The target is a sel1 repeat family protein from Campylobacter concisus.

Target sequence: MKKSILFLAFAVLSLSANWDENMQNCINKSDAKACESFTKKLSSECENKDKTSCFLYADMLGRGLGVEKDMVRSYEIFKSLCENGSSEACYELATNICKETA

Starting nanobody, numbered sequentially: QVQLQESGGGLVQPGGSLRLSCAASGLTFIILNMSWYRQAPGKERELVATTDSFFGNTQYADSVKGRFTISRDNAKNTVSLQMNSLKPEDTAVYYCNLYAYRRRRYRFYWGQGTQVTVSS

The predicted pose of the binder on its target:
């Protein structure tokens, strides 16, 4: 009964690629395999200049989710996004993410 | 706080069309997904359509495929739902939903809903 309720919630989510199970399982559950897949897709789309993907990839780098933690690379991506008009990336720089790069 | 402003609902006859819009305002954030849900009287809320902000994917409930089209306008942070060939079964309150990052947190945000009524 209890597991059936949870399964129904996941079954509703199976209708959409925008509700990518890898994204949800990575962000909400820190599932290692899901993070590896999600972060690899973000990295690929960031190389294709998608700004949203670059932002999220930098967040994954800073947290070490699906990729080896790399605060220097995370900082550099956020800095570039901030210089190009991302207010949220500027916020990330102001909240101590850059301390790791000194 | 993030505020979702839905518009475009109303009364329409069967076979007609409506275009719903949802604009996010008030704060900056990174939107991962934009979705439309609906809830008919006496039924559970169900996913209608969804689109991601970075992979270009869209998905639809089987009951609306070929009739509804979700789209987004990145410049305005707006998601729209074009609803064609409307049927009485489409009568519901339609809700905008965002999955978004702000201030180091990932959260769902819900609009207050807009009524769509399809009747002759």
């Amino acid at each position: 009964m209890k597991k059936s309720i949870l399964f129904l919630a996941f079954a509703v989510l199976s209708l959409s690629a925008n509700w990518d199970e890898n994204m949800q399982n990575c962000i909400n559950k820190s599932d290692a395999k899901a993070c590896e897949s999600f972060t690899k897709k973000l990295s690929s789309e960031c190389e294709n200049k998608d700004k949203t993907s670059c932002f999220l990839y930098a967040d994954m780098l800073g947290r070490g989710l699906g990729v080896e933690k790399d605060m220097v690379r995370s900082y550099e991506i956020f800095k570039s996004l901030c210089e190009n008009g991302s207010s949220e990336a500027c916020y990330e720089l102001a909240t101590n993410i850059c301390k790791e790069t000194a | 706080q993030v505020q979702l402003q839905e518009s475009g609902g109303g009364l329409v006859q069967p076979g007609g069309s409506l275009r719903l819009s949802c604009a996010a305002s008030g704060l900056t954030f990174i939107i991962l997904n934009m979705s439309w849900y609906r809830q008919a009287p006496g039924k559970e809320r169900e996913l209608v359509a969804t689109t991601d902000s970075f992979f270009g994917n869209t998905q639809y409930a089987d009951s609306v495929k070929g009739r509804f089209t979700i789209s987004r306008d990145n410049a305005k942070n707006t998601v729209s739902l074009q609803m064609n060939s409307l049927k009485p079964e489409d009568t519901a309150v339609y809700y905008c939903n965002l999955y978004a990052y702000r201030r180091r947190r990932y959260r769902f945000y819900w609009g207050q809903g807009t009524q769509v009524t399809v009747s002759s």

All structures and effects on binding described here were computed, not measured.

Round 1 made the edit Asp52→Tyr in the binder's CDR2, where the aspartate had no stable contact with the target. The predicted binding verdict was favorable, and the edit was kept in the parent sequence, the best design so far. Tyr52 lay against target Trp19, Asp20 and Met23 and hydrogen-bonded to Asp20. It probably helped by filling space and replacing a negative charge near a target acid.

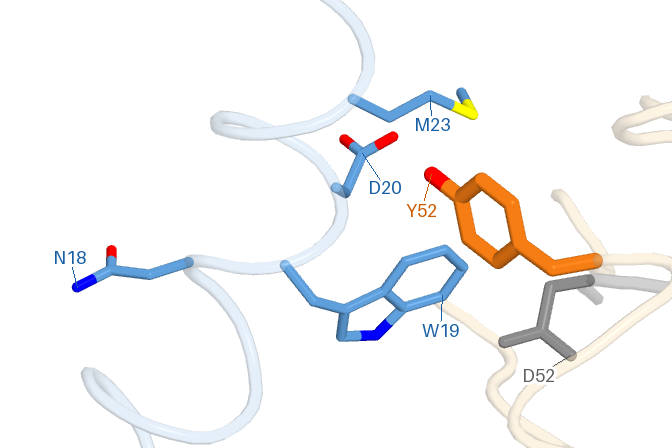
Asp52→Tyr beside target Trp19, Asp20 and Met23, with the old side chain gray, the new one orange and target residues blue. These views use one predicted model apiece and draw its polar contacts as dashes; the text counts only contacts that most of the models share.

Round 2 combined Tyr52→Ala, Asn57→Ser, Tyr101→Arg and Arg104→Gly. Tyr52 held the contacts just described, and Asn57 grazed target Trp19. In CDR3, Tyr101 touched target Phe55, Asp59 and Glu88 and hydrogen-bonded to Glu92, with which the binder's Arg104 formed a salt bridge. Against the parent sequence, the variant lost on predicted affinity. Ala52 retained only target Trp19, and Gly104 gave up the salt bridge. Arg101 paired with target Asp59 and Glu92 but sat near the positive Arg63. The new charge pairs apparently did not repay the combined losses.

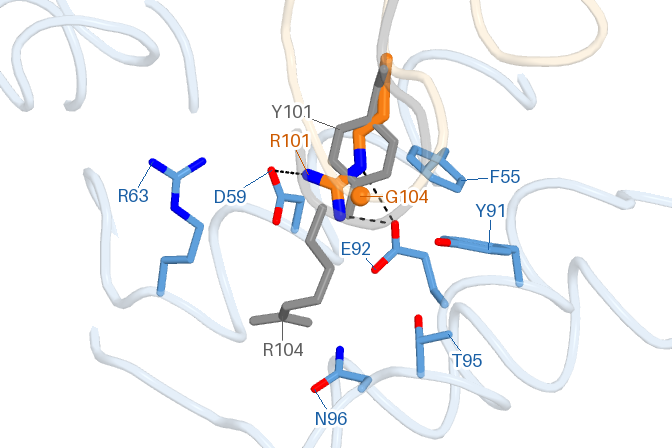
Tyr101→Arg and Arg104→Gly with target Phe55, Asp59, Arg63 and Glu92.

Round 3 paired Phe54→Tyr in CDR2 with Phe108→Asp in CDR3. Phe54 sat among target Trp19, Phe38, Leu42, Thr52 and Leu56, while Phe108 had no lasting contact. The pair was predicted to stabilize binding and joined the parent sequence. Tyr54 nestled against target Met23, Phe38, Leu42 and Leu56 and made a backbone hydrogen bond with target Ser53. Asp108 stayed out of contact, so the ring's fit in this hydrophobic patch is the likelier cause, although neither edit was tested alone.

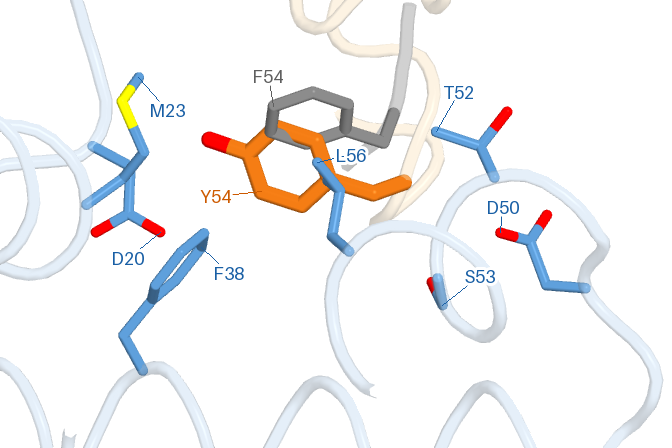
Phe54→Tyr with target Met23, Phe38, Ser53 and Leu56.

Round 4 tried Phe55→Ser in CDR2, removing a ring that rested on target Phe38, Lys41 and Glu45. Predicted binding held about steady, and the parent sequence was retained. Ser55 only brushed target Lys41, and target Leu56 traded its contact with binder Tyr54 for one with Ile30. Despite its contacts, the ring seemed dispensable.

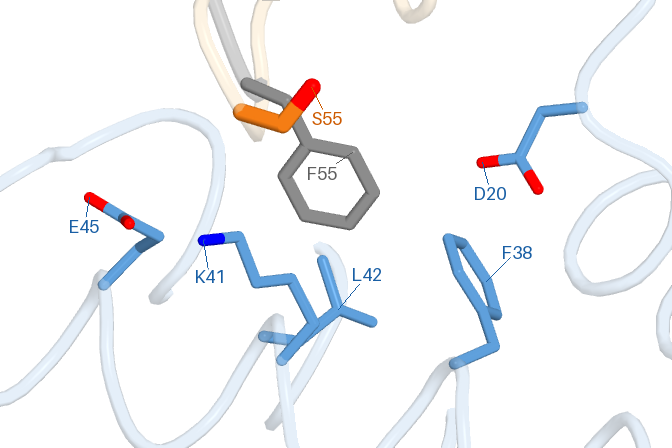
The binder's Phe55→Ser with target Phe38, Lys41 and Glu45.

Round 5 brought Ile31→Asn and Leu32→Trp in CDR1, with Tyr106→Arg and Asp108→Tyr in CDR3. Ile31 skimmed target Thr52, Leu32 touched target Met23 and Leu56, and Asp108 had no regular partner. Tyr106 lay on target Ile27 and Leu56 and hydrogen-bonded to Asp59. The computed verdict was strongly unfavorable. The binder could not be placed reliably, leaving no contacts to interpret. Extra bulk at 32 or charge at 106 may have suited this hydrophobic surface poorly.

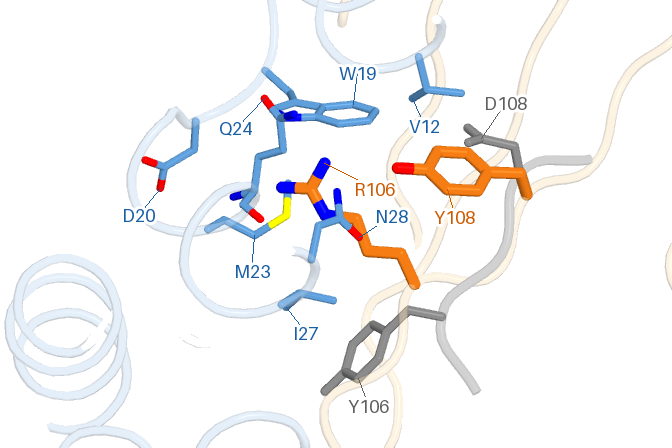
Tyr106→Arg and Asp108→Tyr, overlaid on the parent's pose, with target Met23, Gln24, Ile27 and Asn28.

Round 6 made Thr28→Ser, Tyr52→Val, Tyr54→Glu and Tyr101→Ser. Thr28, in CDR1, lightly touched target Ser87 and Glu88. The tyrosines respectively engaged the target's Trp19–Asp20 loop, its Phe38 patch and its acidic area around Glu92. The variant lost heavily to the parent sequence on predicted affinity. No trustworthy binding geometry emerged, plausibly because three interface rings disappeared at once.

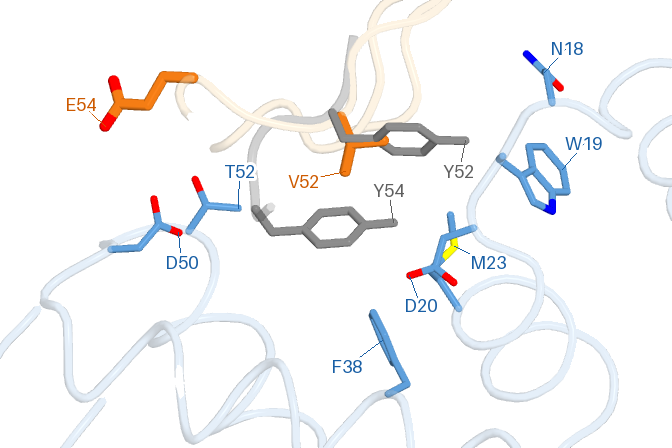
Tyr54→Glu and Tyr52→Val, overlaid on the parent's pose, with target Trp19, Asp20, Met23 and Phe38.

Round 7 tested Tyr52→Phe, Phe55→Tyr, Tyr101→His and Tyr106→His. Binder Phe55 leaned on the target helix bearing Lys41, and the tyrosines hydrogen-bonded to the target's Trp19–Asp20 backbone, Glu92 and Asp59, respectively. The set was predicted to be highly destabilizing for binding, and the complex was too uncertain to inspect. Keeping rings was apparently not enough; the tyrosines' hydroxyls and reach may have mattered.

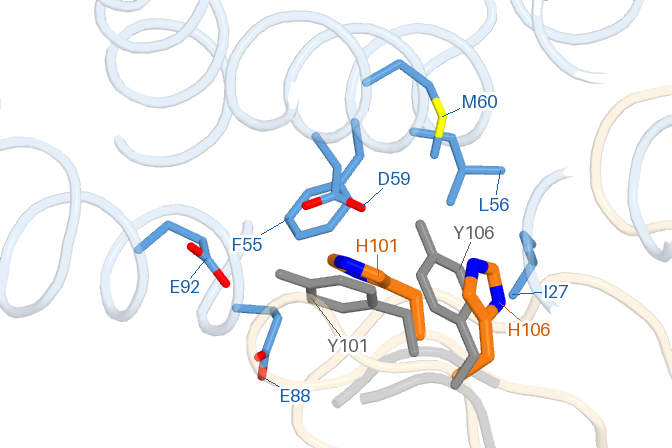
Tyr101→His and Tyr106→His, overlaid on the parent's pose, with target Ile27, Phe55, Asp59 and Glu92.

Round 8 joined Tyr54→Trp with Tyr101→Ile. Tyr54 occupied the patch around target Phe38, and Tyr101 spanned target Phe55 and the neighboring acids. Predicted binding worsened greatly, with no dependable placement of the binder. Tryptophan may have been too large, and isoleucine cannot supply tyrosine's side-chain hydrogen bond, but these effects could not be separated.

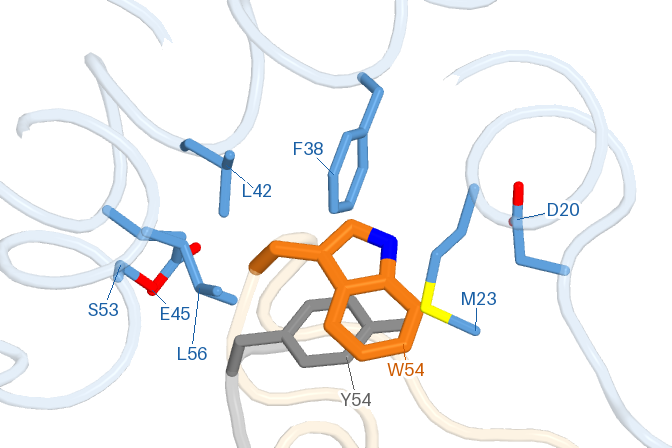
Tyr54→Trp with target Met23, Phe38, Leu42 and Leu56.

Round 9 introduced Tyr99→Arg and Tyr101→Arg in CDR3, where the rings touched target Met23 and the target's Phe55 area, respectively. The modelled verdict was strongly unfavorable, and no credible arrangement was found. Arg101 had still allowed a defined complex in round 2, which casts some suspicion on a charge at 99 beside methionine, though the backgrounds differed.

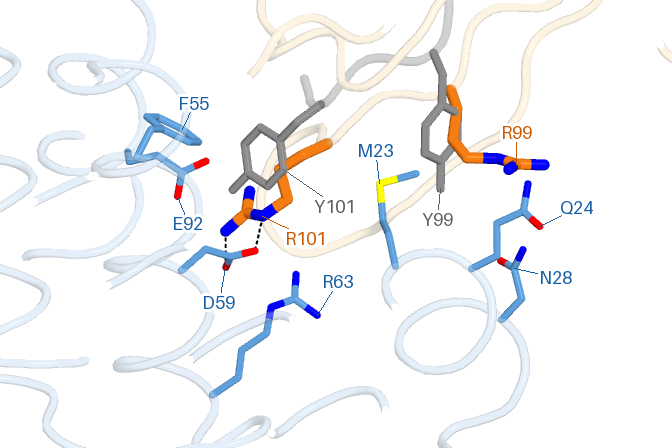
Tyr101→Arg and Tyr99→Arg with target Met23, Phe55, Asp59 and Glu92.

Round 10 made the single edit Tyr106→Trp, replacing the ring that covered target Ile27 and Leu56 and hydrogen-bonded to Asp59. Against the parent sequence, predicted affinity fell sharply. The binder's position became uncertain, and here one edit was responsible. The site probably needs tyrosine's particular shape, with a ring on the hydrophobic residues and a hydroxyl reaching the acid.

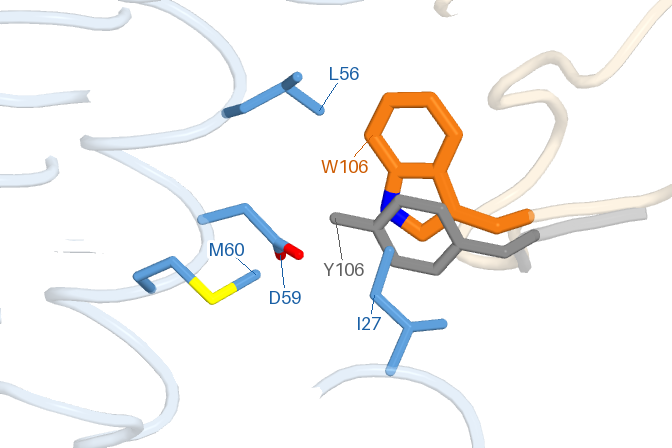
Tyr106→Trp, overlaid on the parent's pose, with target Ile27, Leu56, Asp59 and Met60.

Round 11 combined Asn33→Ile in CDR1 with Phe55→Asn. Asn33 grazed target Met23, while binder Phe55 met target Phe38, Lys41 and Glu45. The pair was computed to destabilize binding severely. Ile33 pressed against target Met23, Asn55 just reached target Trp19, and Tyr54 lost target Leu56. Round 4 had tolerated losing both that contact and the ring at 55, so the contacts do not explain this drop.

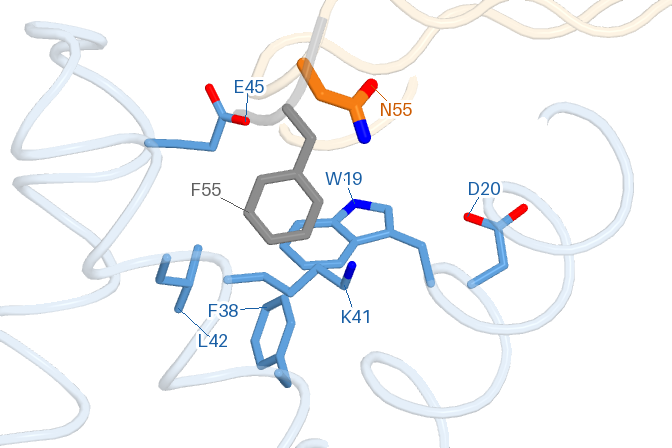
The binder's Phe55→Asn with target Trp19, Phe38, Lys41 and Glu45.

Round 12 made Ile30→Thr, Tyr52→Arg, Arg104→Glu and Tyr106→Ile. Ile30 touched target Phe55 and Glu88, Arg104 paired with target Glu92, and the tyrosines held their hydrogen bonds to the target's Asp20 loop and Asp59. Predicted binding was much worse. The binder shifted, and although Arg52 formed a salt bridge with target Asp20, Ile106 lacked the bond to target Asp59, and Glu104 sat near that same acid. Repulsion and lost hydrogen bonds may both have contributed.

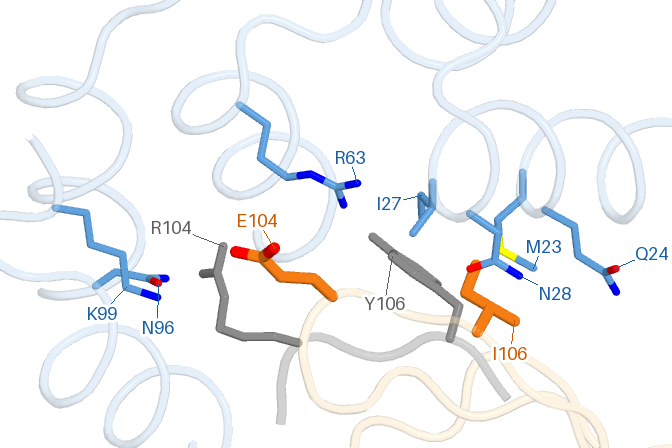
Tyr106→Ile and Arg104→Glu with target Met23, Ile27, Asn28 and Arg63.

Round 13, still built on the parent sequence from round 3, tried Thr28→Ser, Ile30→Val, Ser53→Phe and Phe55→Ser. The two CDR1 residues lay by target Glu88, binder Ser53 touched target Thr52, and binder Phe55 rested on the target's Lys41 helix. The predicted verdict was favorable, and all four edits were carried forward. Val30 preserved contact with target Phe55 and Glu88. The others made only glancing contacts, including Phe53 with target Asp50 and Thr52. Nothing in these contacts clearly accounts for the gain.

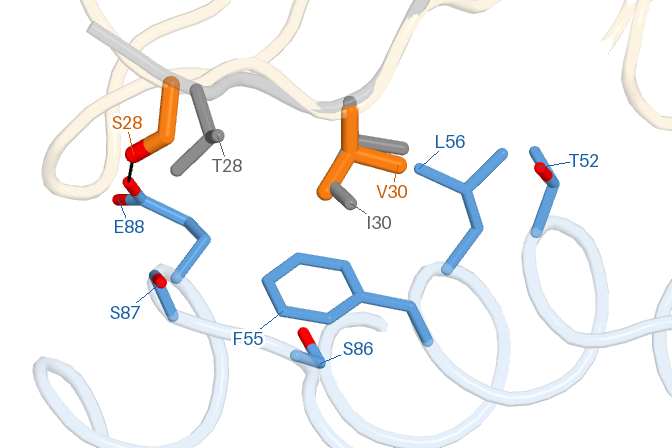
Ile30→Val and Thr28→Ser with target Phe55, Ser87 and Glu88.

Round 14 tested Tyr54→Phe, Asn57→Ser, Arg102→Tyr and Arg103→Gly. Tyr54 now also hydrogen-bonded to target Asp20, and Asn57 brushed target Lys41. Both CDR3 arginines formed salt bridges with target Glu88, and Arg103 also lay on target Tyr91. The variant trailed the parent sequence by a wide margin in predicted affinity. Phe54 kept its packing but lost the Asp20 bond, and the other three new residues made no stable contact. The missing polar interactions were probably costly together.

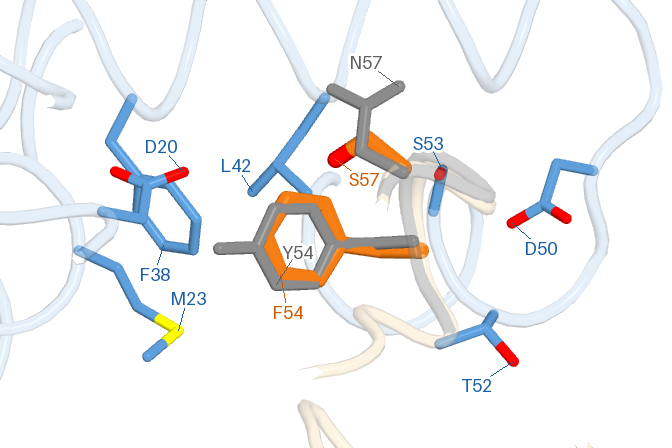
Tyr54→Phe and Asn57→Ser with target Asp20, Met23, Phe38 and Leu42.

Round 15 isolated Arg104→Gly. The arginine paired with target Glu92 and made a backbone hydrogen bond with target Arg63, whose like charge was close by. The edit was predicted to be roughly neutral for binding and was not adopted. Gly104 kept the backbone bond. Relief of repulsion may have offset the lost salt bridge, as may a new hydrogen bond between binder Ser28 and target Ser87.

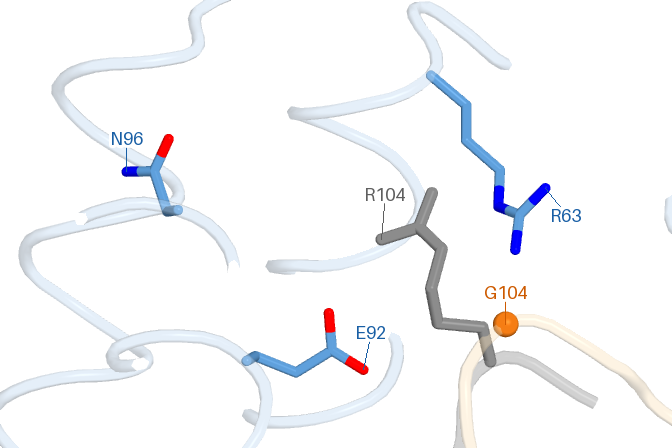
Arg104→Gly with target Arg63, Glu92 and Asn96.

Round 16 combined Ser28→Thr, Tyr52→Ser, Tyr54→Phe and Tyr99→Phe. Ser28 skimmed target Ser87 and Glu88, Tyr52 and Tyr54 both hydrogen-bonded to target Asp20, and Tyr99 covered target Met23 and Ile27. Modelled binding worsened greatly. Thr28 settled against target Ser87 and Phe99 kept its partners, but Ser52 fell out of contact, Phe54 lost its hydrogen bonds, and Arg102 lost its salt bridge. Releasing target Asp20 is a plausible cause, though not an isolated one.

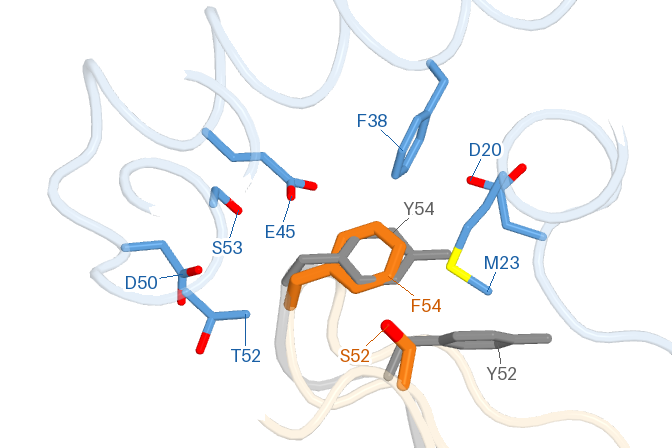
Tyr54→Phe and Tyr52→Ser with target Asp20, Met23, Phe38 and Thr52.

The best design overall came from round 13 and was predicted to bind far better than the start, with a confidently modelled interface. It carried Thr28→Ser, Ile30→Val, Asp52→Tyr, Ser53→Phe, Phe54→Tyr, Phe55→Ser and Phe108→Asp.

Final sequence: QVQLQESGGGLVQPGGSLRLSCAASGLSFVILNMSWYRQAPGKERELVATTYFYSGNTQYADSVKGRFTISRDNAKNTVSLQMNSLKPEDTAVYYCNLYAYRRRRYRDYWGQGTQVTVSS

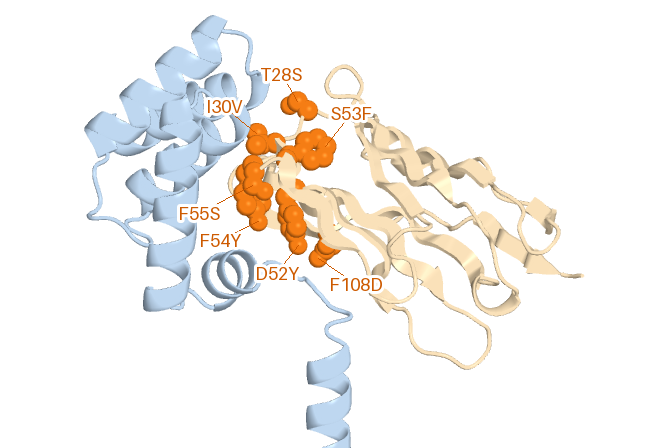
The final complex, with the target pale blue, the binder pale orange and side chains that differ from the start as orange spheres.

For this target, the predictions favor tyrosines that cover hydrophobic surface while hydrogen-bonding to a nearby acidic residue. In CDR2, Tyr52 meets the target's Asp20 loop, and Tyr54 links Asp20 to the target's Met23, Phe38, Leu42 and Leu56 patch. In CDR3, Tyr101 spans target Phe55 and Glu92, and Tyr106 spans target Ile27, Leu56 and Asp59. Single edits support the choices at 52 and 106, whereas the evidence at 54 and 101 comes from combinations.

Around these, the favored design has hydrophobic side chains at binder positions 30 and 32, a ring at 99, and arginines at 102 and 103 facing target Glu88. Binder position 55 tolerates serine, and 104 tolerates glycine. The predictions argue against tryptophan at 106 and, less directly, against replacing the interface tyrosines with charged or small residues, removing their hydroxyls, or bringing an acid close to target Asp59.